# Tuning a nanobody against a DUF1642 domain-containing protein

The starting design was a nanobody that laid all three CDR loops against a mostly helical face of its target, a DUF1642 domain-containing protein. All structures and binding outcomes here were computed, with nothing measured experimentally.

Target sequence: MKKITKEYVKGTKSYKQLTGEVSPTVPGCVAKWFEENKTDLEVSIWRYIYNFDAHEEEPTDFYNFMNSYDNKPVETLIMMQCGYYIEKEVE

Starting nanobody: EVQLVESGGGLVQPGRSLTLSCAASGSISDSDFNGWYRQAPGKQRELVAAIVASLTYYADSVKGRFTISRDNAKNSIYLQMNSLRPEDTALYYCARKVLGRGGKEYWGQGTQVTVSS

This is the structural model for those sequences.
């Protein structure tokens, strides 16, 4: 059984959606993509969706995250602006 | 297999409103891209409005006049079109891009909107 730890990353925005939001926990590949794109997050999300067929042809772990309903990928990326946890395997 | 059927088009005078509906044969998800496109004769199809999760997009030419919405319980996507102009005359298509299925695209057959005096 592998052990999982979480690393918190403080958000840079206060996202006032009073719906009982909880900071999401994401894999490192999602955190990497988010940190690279967070300055213009909405534009980057739309660009990714626009080019979704190209990403399917060379699927990455981030693509697999985006390509799963269970991940709620767009909502998750938006919520990460308010802070998130990175899931880490224990070495 | 997903089928999309548009309705609500028609002939209206400038300044009036129409609501387009797009009924899906299967369940829709907040994670799917749902969009309204339009195509005037001899022109390229353009994206007019889109919704995915909490994100919405509007073309500059319709911003402030058109509103896209999603009702998952009715498996439907709507386009409220206010303050219609002759330049909005086009065949309007709804489309769904299913992100959980590699971005597979589904298109309706279109509904005609004509704005004329």
């Amino acid at each position: 059984m592998k052990k999982i730890t979480k690393e918190y990353v403080k958000g840079t925005k206060s996202y006032k959606q009073l719906t009982g939001e909880v900071s999401p926990t994401v894999p490192g590949c999602v955190a990497k993509w988010f940190e690279e794109n967070k300055t213009d997050l909405e534009v980057s999300i739309w660009r990714y969706i626009y080019n979704f067929d190209a990403h399917e042809e060379e699927p990455t772990d981030f693509y697999n995250f985006m390509n799963s309903y269970d991940n709620k990928p767009v909502e998750t990326l938006i919520m990460m602006q308010c802070g998130y946890y990175i899931e880490k395997e224990v070495e | 297999e997903v089928q999309l059927v548009e309705s609500g088009g028609g002939l209206v005078q400038p300044g009036r409103s129409l609501t387009l509906s797009c009924a899906a044969s299967g369940s829709i998800s907040d994670s799917d891209f749902n969009g309204w496109y339009r195509q005037a004769p001899g022109k390229q199809r353009e994206l007019v409005a889109a919704i995915v999760a909490s994100l919405t997009y509007y073309a500059d030419s319709v911003k402030g006049r058109f509103t896209i919405s999603r009702d998952n319980a009715k498996n439907s996507i709507y386009l409220q079109m206010n303050s219609l102009r002759p330049e909005d005359t086009a065949l309007y298509y709804c489309a769904r891009k299913v992100l959980g299925r590699g971005g597979k695209e589904y298109w309706g057959q279109g509904t005609q909107v004509t704005v004329s005096s």

Numbering runs sequentially along each chain, without an antibody scheme. Binder residues F33, A50, V52, L55 and Y57 gathered around the target's W46. In CDR3, K97 and L99 met target I49, while the backbone of R101 and G102 hydrogen-bonded to target N67. CDR1 leaned on target Y69.

## 1. S31→N/T56→I/V98→I

Binder S31 rested against target Y69, while T56 and V98 only grazed target W46 and Y69, respectively. With these edits the modelled interaction got stronger, and all three were carried forward. N31 now met target P73, and I98 sat more fully against Y69, plausibly through its extra carbon. I56 remained marginal, though no edit can be credited alone.

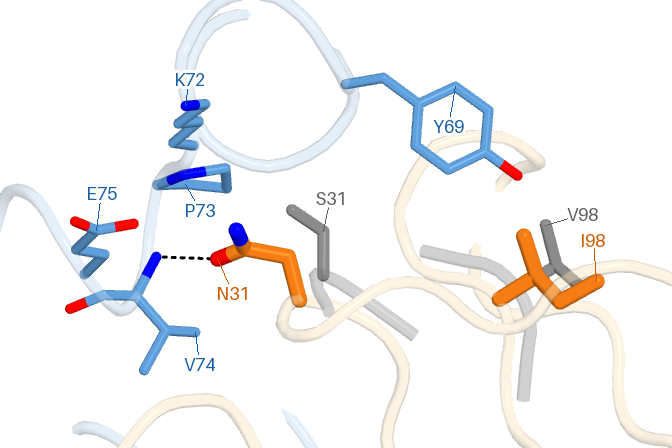
S31→N and V98→I near Y69 and P73, with old side chains gray, new ones orange and target residues blue. The close-ups each come from a single predicted structure, whose polar contacts are dashed; the discussion ignores those that don't recur across predictions.

## 2. Y57→A/L99→V/G100→Y

In the best design so far, Y57 lay against target W46, L99 against target I49 and F52, and G100 skimmed the target's N67–Y69 loop. Predicted affinity decreased sharply, and the mutant could not be placed reliably. Trimming two packing side chains while adding a bulky one may have spoiled the fit.

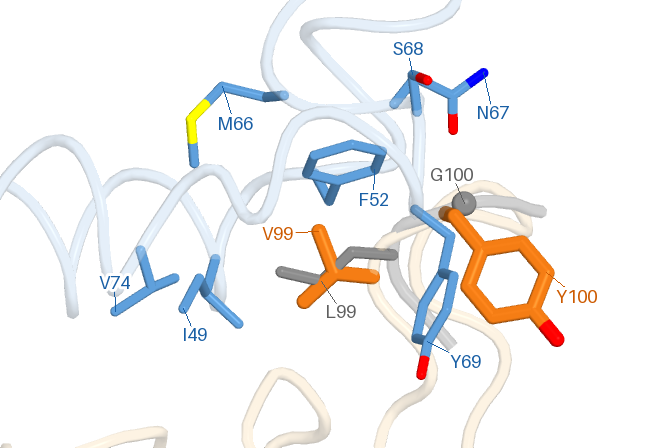
L99→V and G100→Y with target I49, F52 and M66–Y69.

## 3. N31→S/D32→T/G100→N

Binder N31 contacted target P73, and both D32 and G100 brushed target Y69. The result was a large predicted loss, with no dependable binding mode. The starting design had accommodated S31, so suspicion falls more on the other two edits, which might have reshaped their loops.

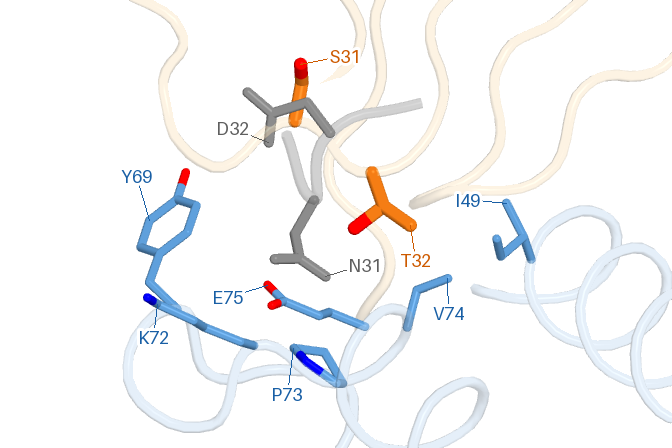
N31→S and D32→T laid onto the earlier pose, near target Y69 and P73.

## 4. L55→I/L99→I

L55 of the binder nestled among target E42, I45, W46, V74 and I78, while L99 covered target I49 and F52. These conservative edits were predicted to destabilize the complex severely, leaving its geometry uncertain. Isoleucine is similarly hydrophobic but branches nearer the backbone, so shape probably mattered at one or both sites.

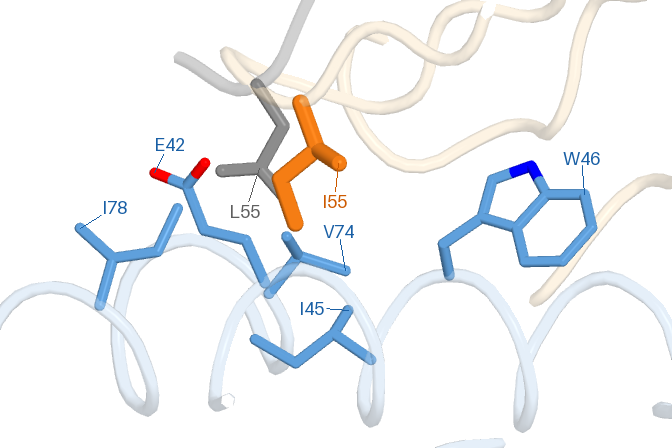
L55→I among target E42, I45, W46, V74 and I78.

## 5. K97→I/L99→Y

Binder K97 hydrogen-bonded to the backbone of target I49, beside the contact L99 made with I49 and F52. The modelled interaction became far weaker, and no reliable arrangement emerged. An isoleucine side chain cannot donate that bond, and tyrosine may have been too large for leucine's place.

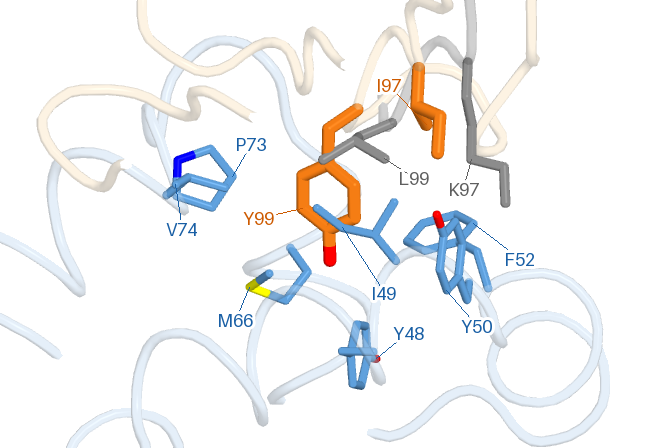
K97→I and L99→Y beside target I49, Y50 and F52.

## 6. L55→Y/K97→T

This mutant replaced the leucine lodged by target I45 and I78 and the lysine bonded to target I49. The pair was predicted to be strongly deleterious, with no trustworthy contacts to inspect. Threonine was probably too short to stand in for lysine, and the ring may have crowded the leucine site.

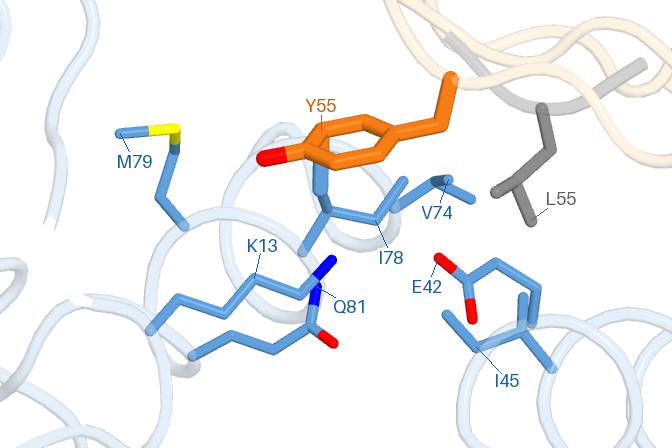
L55→Y with target E42, I45, V74 and I78.

## 7. S54→T/L55→H/I56→L

Flanking the binder's closely packed L55, S54 and I56 made only glancing contact with target I78 and W46, respectively. Editing all three brought a large predicted loss and an ill-defined complex. A flat, polar histidine in a largely hydrophobic site is the likeliest cause, although its neighbours may have contributed.

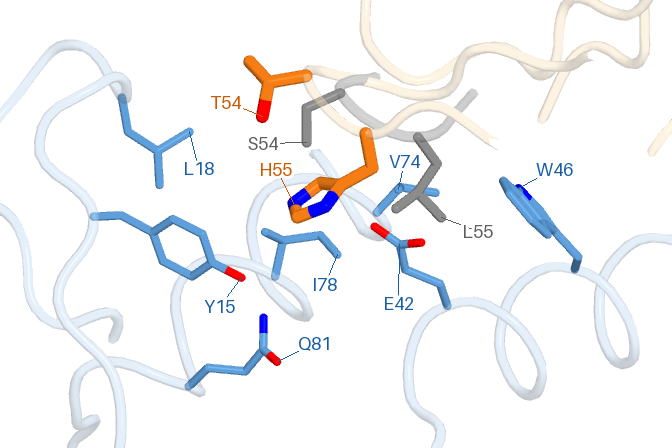
S54→T and L55→H near target E42, W46, V74 and I78.

## 8. N31→L/A53→K/K97→I

Before these edits, N31 touched target P73, A53 touched target V74, and K97 bonded to the target backbone. Predicted affinity fell steeply, and the nanobody's position became uncertain. Losing the K97 bond again could explain this, as could placing a long, charged side chain against V74.

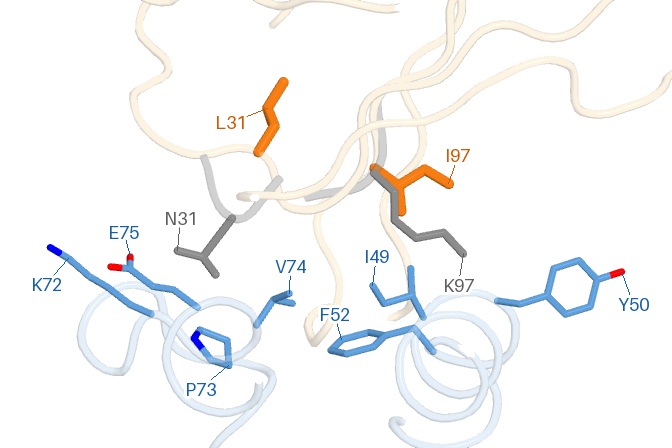
N31→L and K97→I laid onto the earlier pose, with target I49, Y50 and K72–E75.

## 9. A50→Y/G102→A

Binder A50 sat against target W46, and G102 made a backbone hydrogen bond to target N67. The modelled interaction got weaker. A102 kept that bond and reached target E56, and binder N31 gained a bond to the backbone of target E75. Binder Y50 and L47 now touched W46, but V52, L55 and Y57 all lost it, suggesting that the new ring displaced better packing than it supplied.

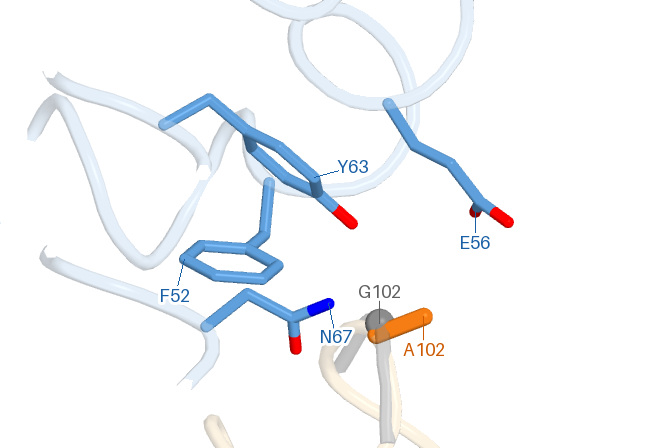
G102→A near target F52, E56, Y63 and N67.

## 10. L99→D/G102→A

Here the alanine again replaced the glycine bonded to target N67, and aspartate replaced the leucine on target I49 and F52. This combination was predicted to destabilize the complex greatly, and no credible placement remained. A102 had allowed a defined complex in mutant 9, which points to the cost of pressing a carboxylate onto hydrophobic side chains.

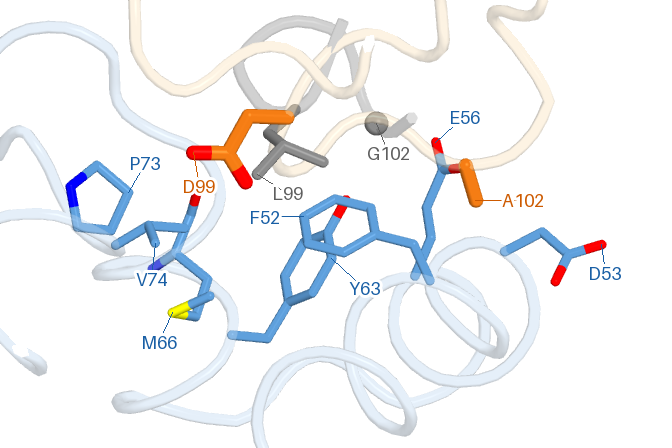
L99→D and G102→A laid onto the earlier pose, near target F52, D53 and E56.

## 11. L55→Q/G100→N

Binder L55 bridged the target helices bearing I45 and I78, whereas G100 scarcely met the N67–Y69 loop. The two amides were predicted to be highly deleterious, leaving the interface unresolved. Glutamine presumably replaced leucine's nonpolar surface poorly, but N100 had also featured in mutant 3 and may share the blame.

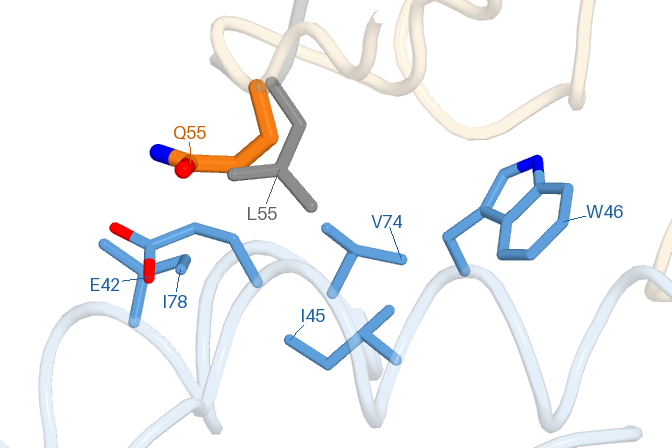
L55→Q among target E42, I45, W46, V74 and I78.

## 12. S29→Y/A53→V

Binder S29 had no consistent partner in the best design so far, and A53 reached only target V74. Predicted affinity increased, so both edits were kept. V53 spread across target V74, E75 and I78, and Y29 lightly brushed target Y69. Elsewhere, binder N31 gained a bond to the E75 backbone, while L55 lost contact with V74. Valine may have filled spare room, though it was never tested alone.

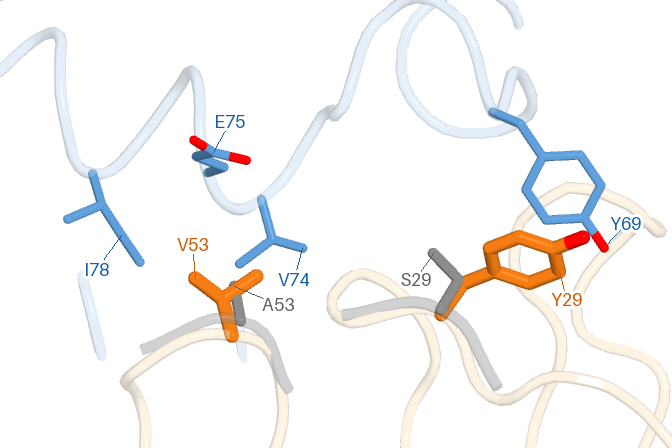
S29→Y and A53→V with target Y69, V74, E75 and I78.

## 13. V53→I/G102→R

The binder's new V53 spanned target V74, E75 and I78, and G102 still bonded to target N67. Enlarging both made the modelled interaction much weaker. R102 kept the backbone bond and formed a salt bridge with target E56, but I53 lost I78, binder N31 lost target P73, and binder R101 lost its bond to N67. The charge pair apparently could not pay for a poorer overall fit.

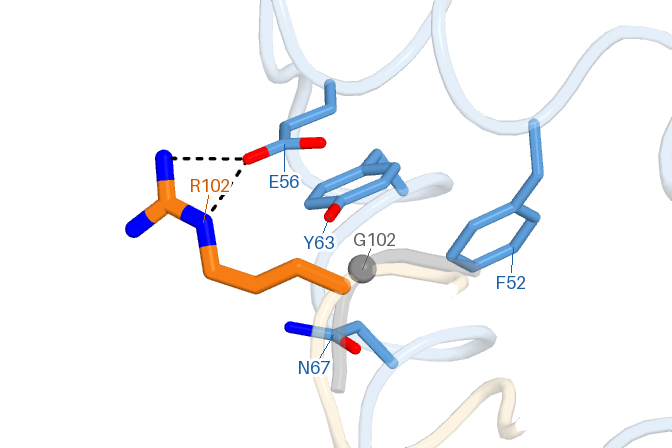
G102→R with target F52, E56, Y63 and N67.

## 14. V52→L/V53→M/G102→L

V52 of the binder was tucked against target W46, I49 and V74, with V53 on target V74, E75 and I78, and G102 at target N67. A heavy predicted loss followed, and the binding mode was no longer clear. All three residues grew, so crowding is a reasonable guess.

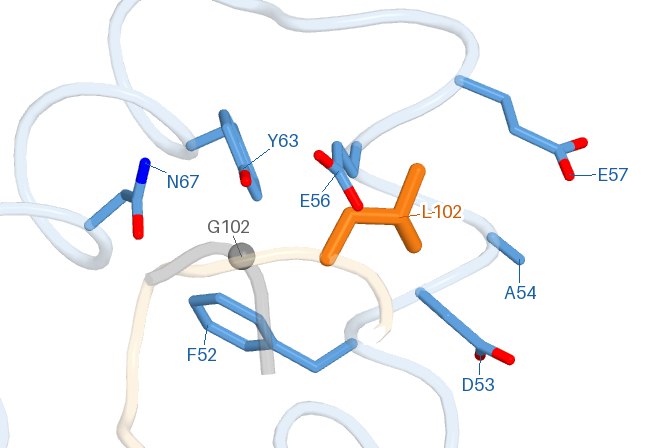
G102→L laid onto the earlier pose, near target F52, E56, Y63 and N67.

## 15. Y57→H/G100→A

Binder Y57 leaned on target W46, and G100 lay at the edge of the target's N67–Y69 loop. These edits were predicted to stabilize the complex and were carried forward. H57 kept a ring against W46, and A100 settled onto S68 and Y69. Binder Y29 gained a bond to the Y69 backbone, although I98 left Y69 and R101 lost its bond to N67. Alanine's methyl may have fitted where tyrosine and asparagine did not, but H57's share cannot be separated.

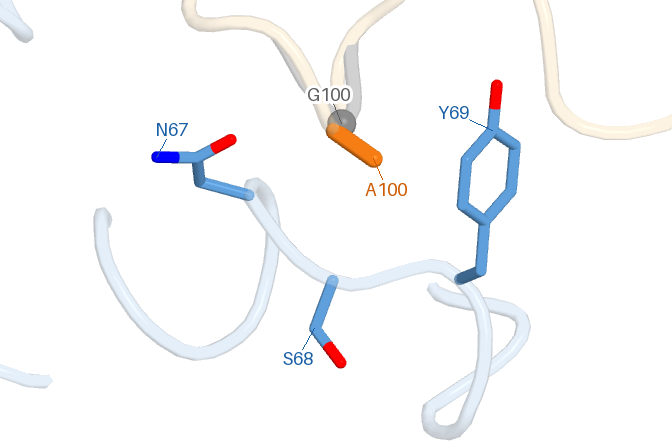
G100→A beside target N67, S68 and Y69.

## 16. N31→H/V53→W

By now binder N31 contacted target K72 and P73 and bonded to the backbone of V74 and E75, while V53 covered target V74, E75 and I78. Predicted affinity decreased greatly. H31 added packing against V74 but lost the bond to it, W53 found no new partners, and binder A100 lost target S68. The rings may have nudged the nanobody out of register, though these modest changes hardly explain so large a loss.

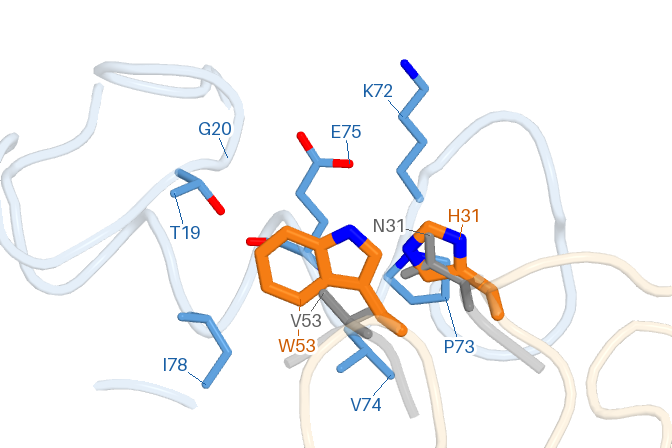
N31→H and V53→W with target K72–E75 and I78.

## The final design and what the target wants

Mutant 15 was the best overall, carrying S29→Y/S31→N/A53→V/T56→I/Y57→H/V98→I/G100→A. It represented a large predicted gain over the start, with an interface modelled at moderate confidence.

Final nanobody: EVQLVESGGGLVQPGRSLTLSCAASGSIYDNDFNGWYRQAPGKQRELVAAIVVSLIHYADSVKGRFTISRDNAKNSIYLQMNSLRPEDTALYYCARKILARGGKEYWGQGTQVTVSS

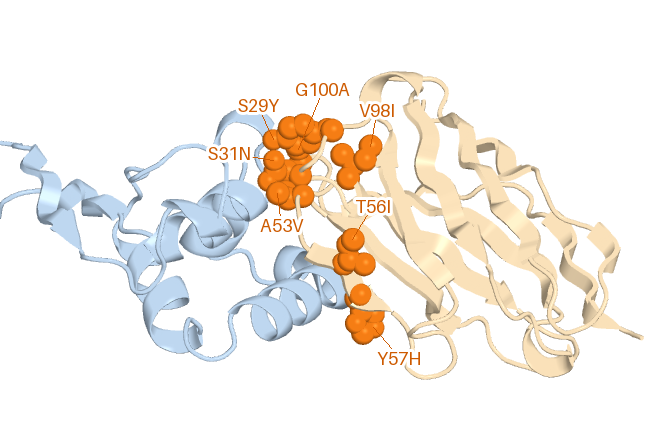
The final complex, with the target pale blue, the binder pale orange and side chains that differ from the start as orange spheres.

The predictions favor closely fitted hydrophobic side chains over target W46, I49, F52, V74 and I78. On the binder, that means the F33 ring, a small A50, valines at 52 and 53, leucines at 55 and 99, and a ring such as histidine at 57. Around this core, they favor side chains that hydrogen-bond to the target backbone: Y29 to Y69, N31 to V74 and E75, and K97 to I49 and Y50. CDR3 did best with small residues at the target's N67–Y69 loop, alanine at 100 and glycine at 102.

Because edits always came in groups, rules for single positions remain inferences. Still, every mutant that replaced binder L55, K97, L99 or G102 was a predicted loss. The predictions also argue against a bulky residue at 50, anything larger than valine at 53, and trading existing packing for a new salt bridge.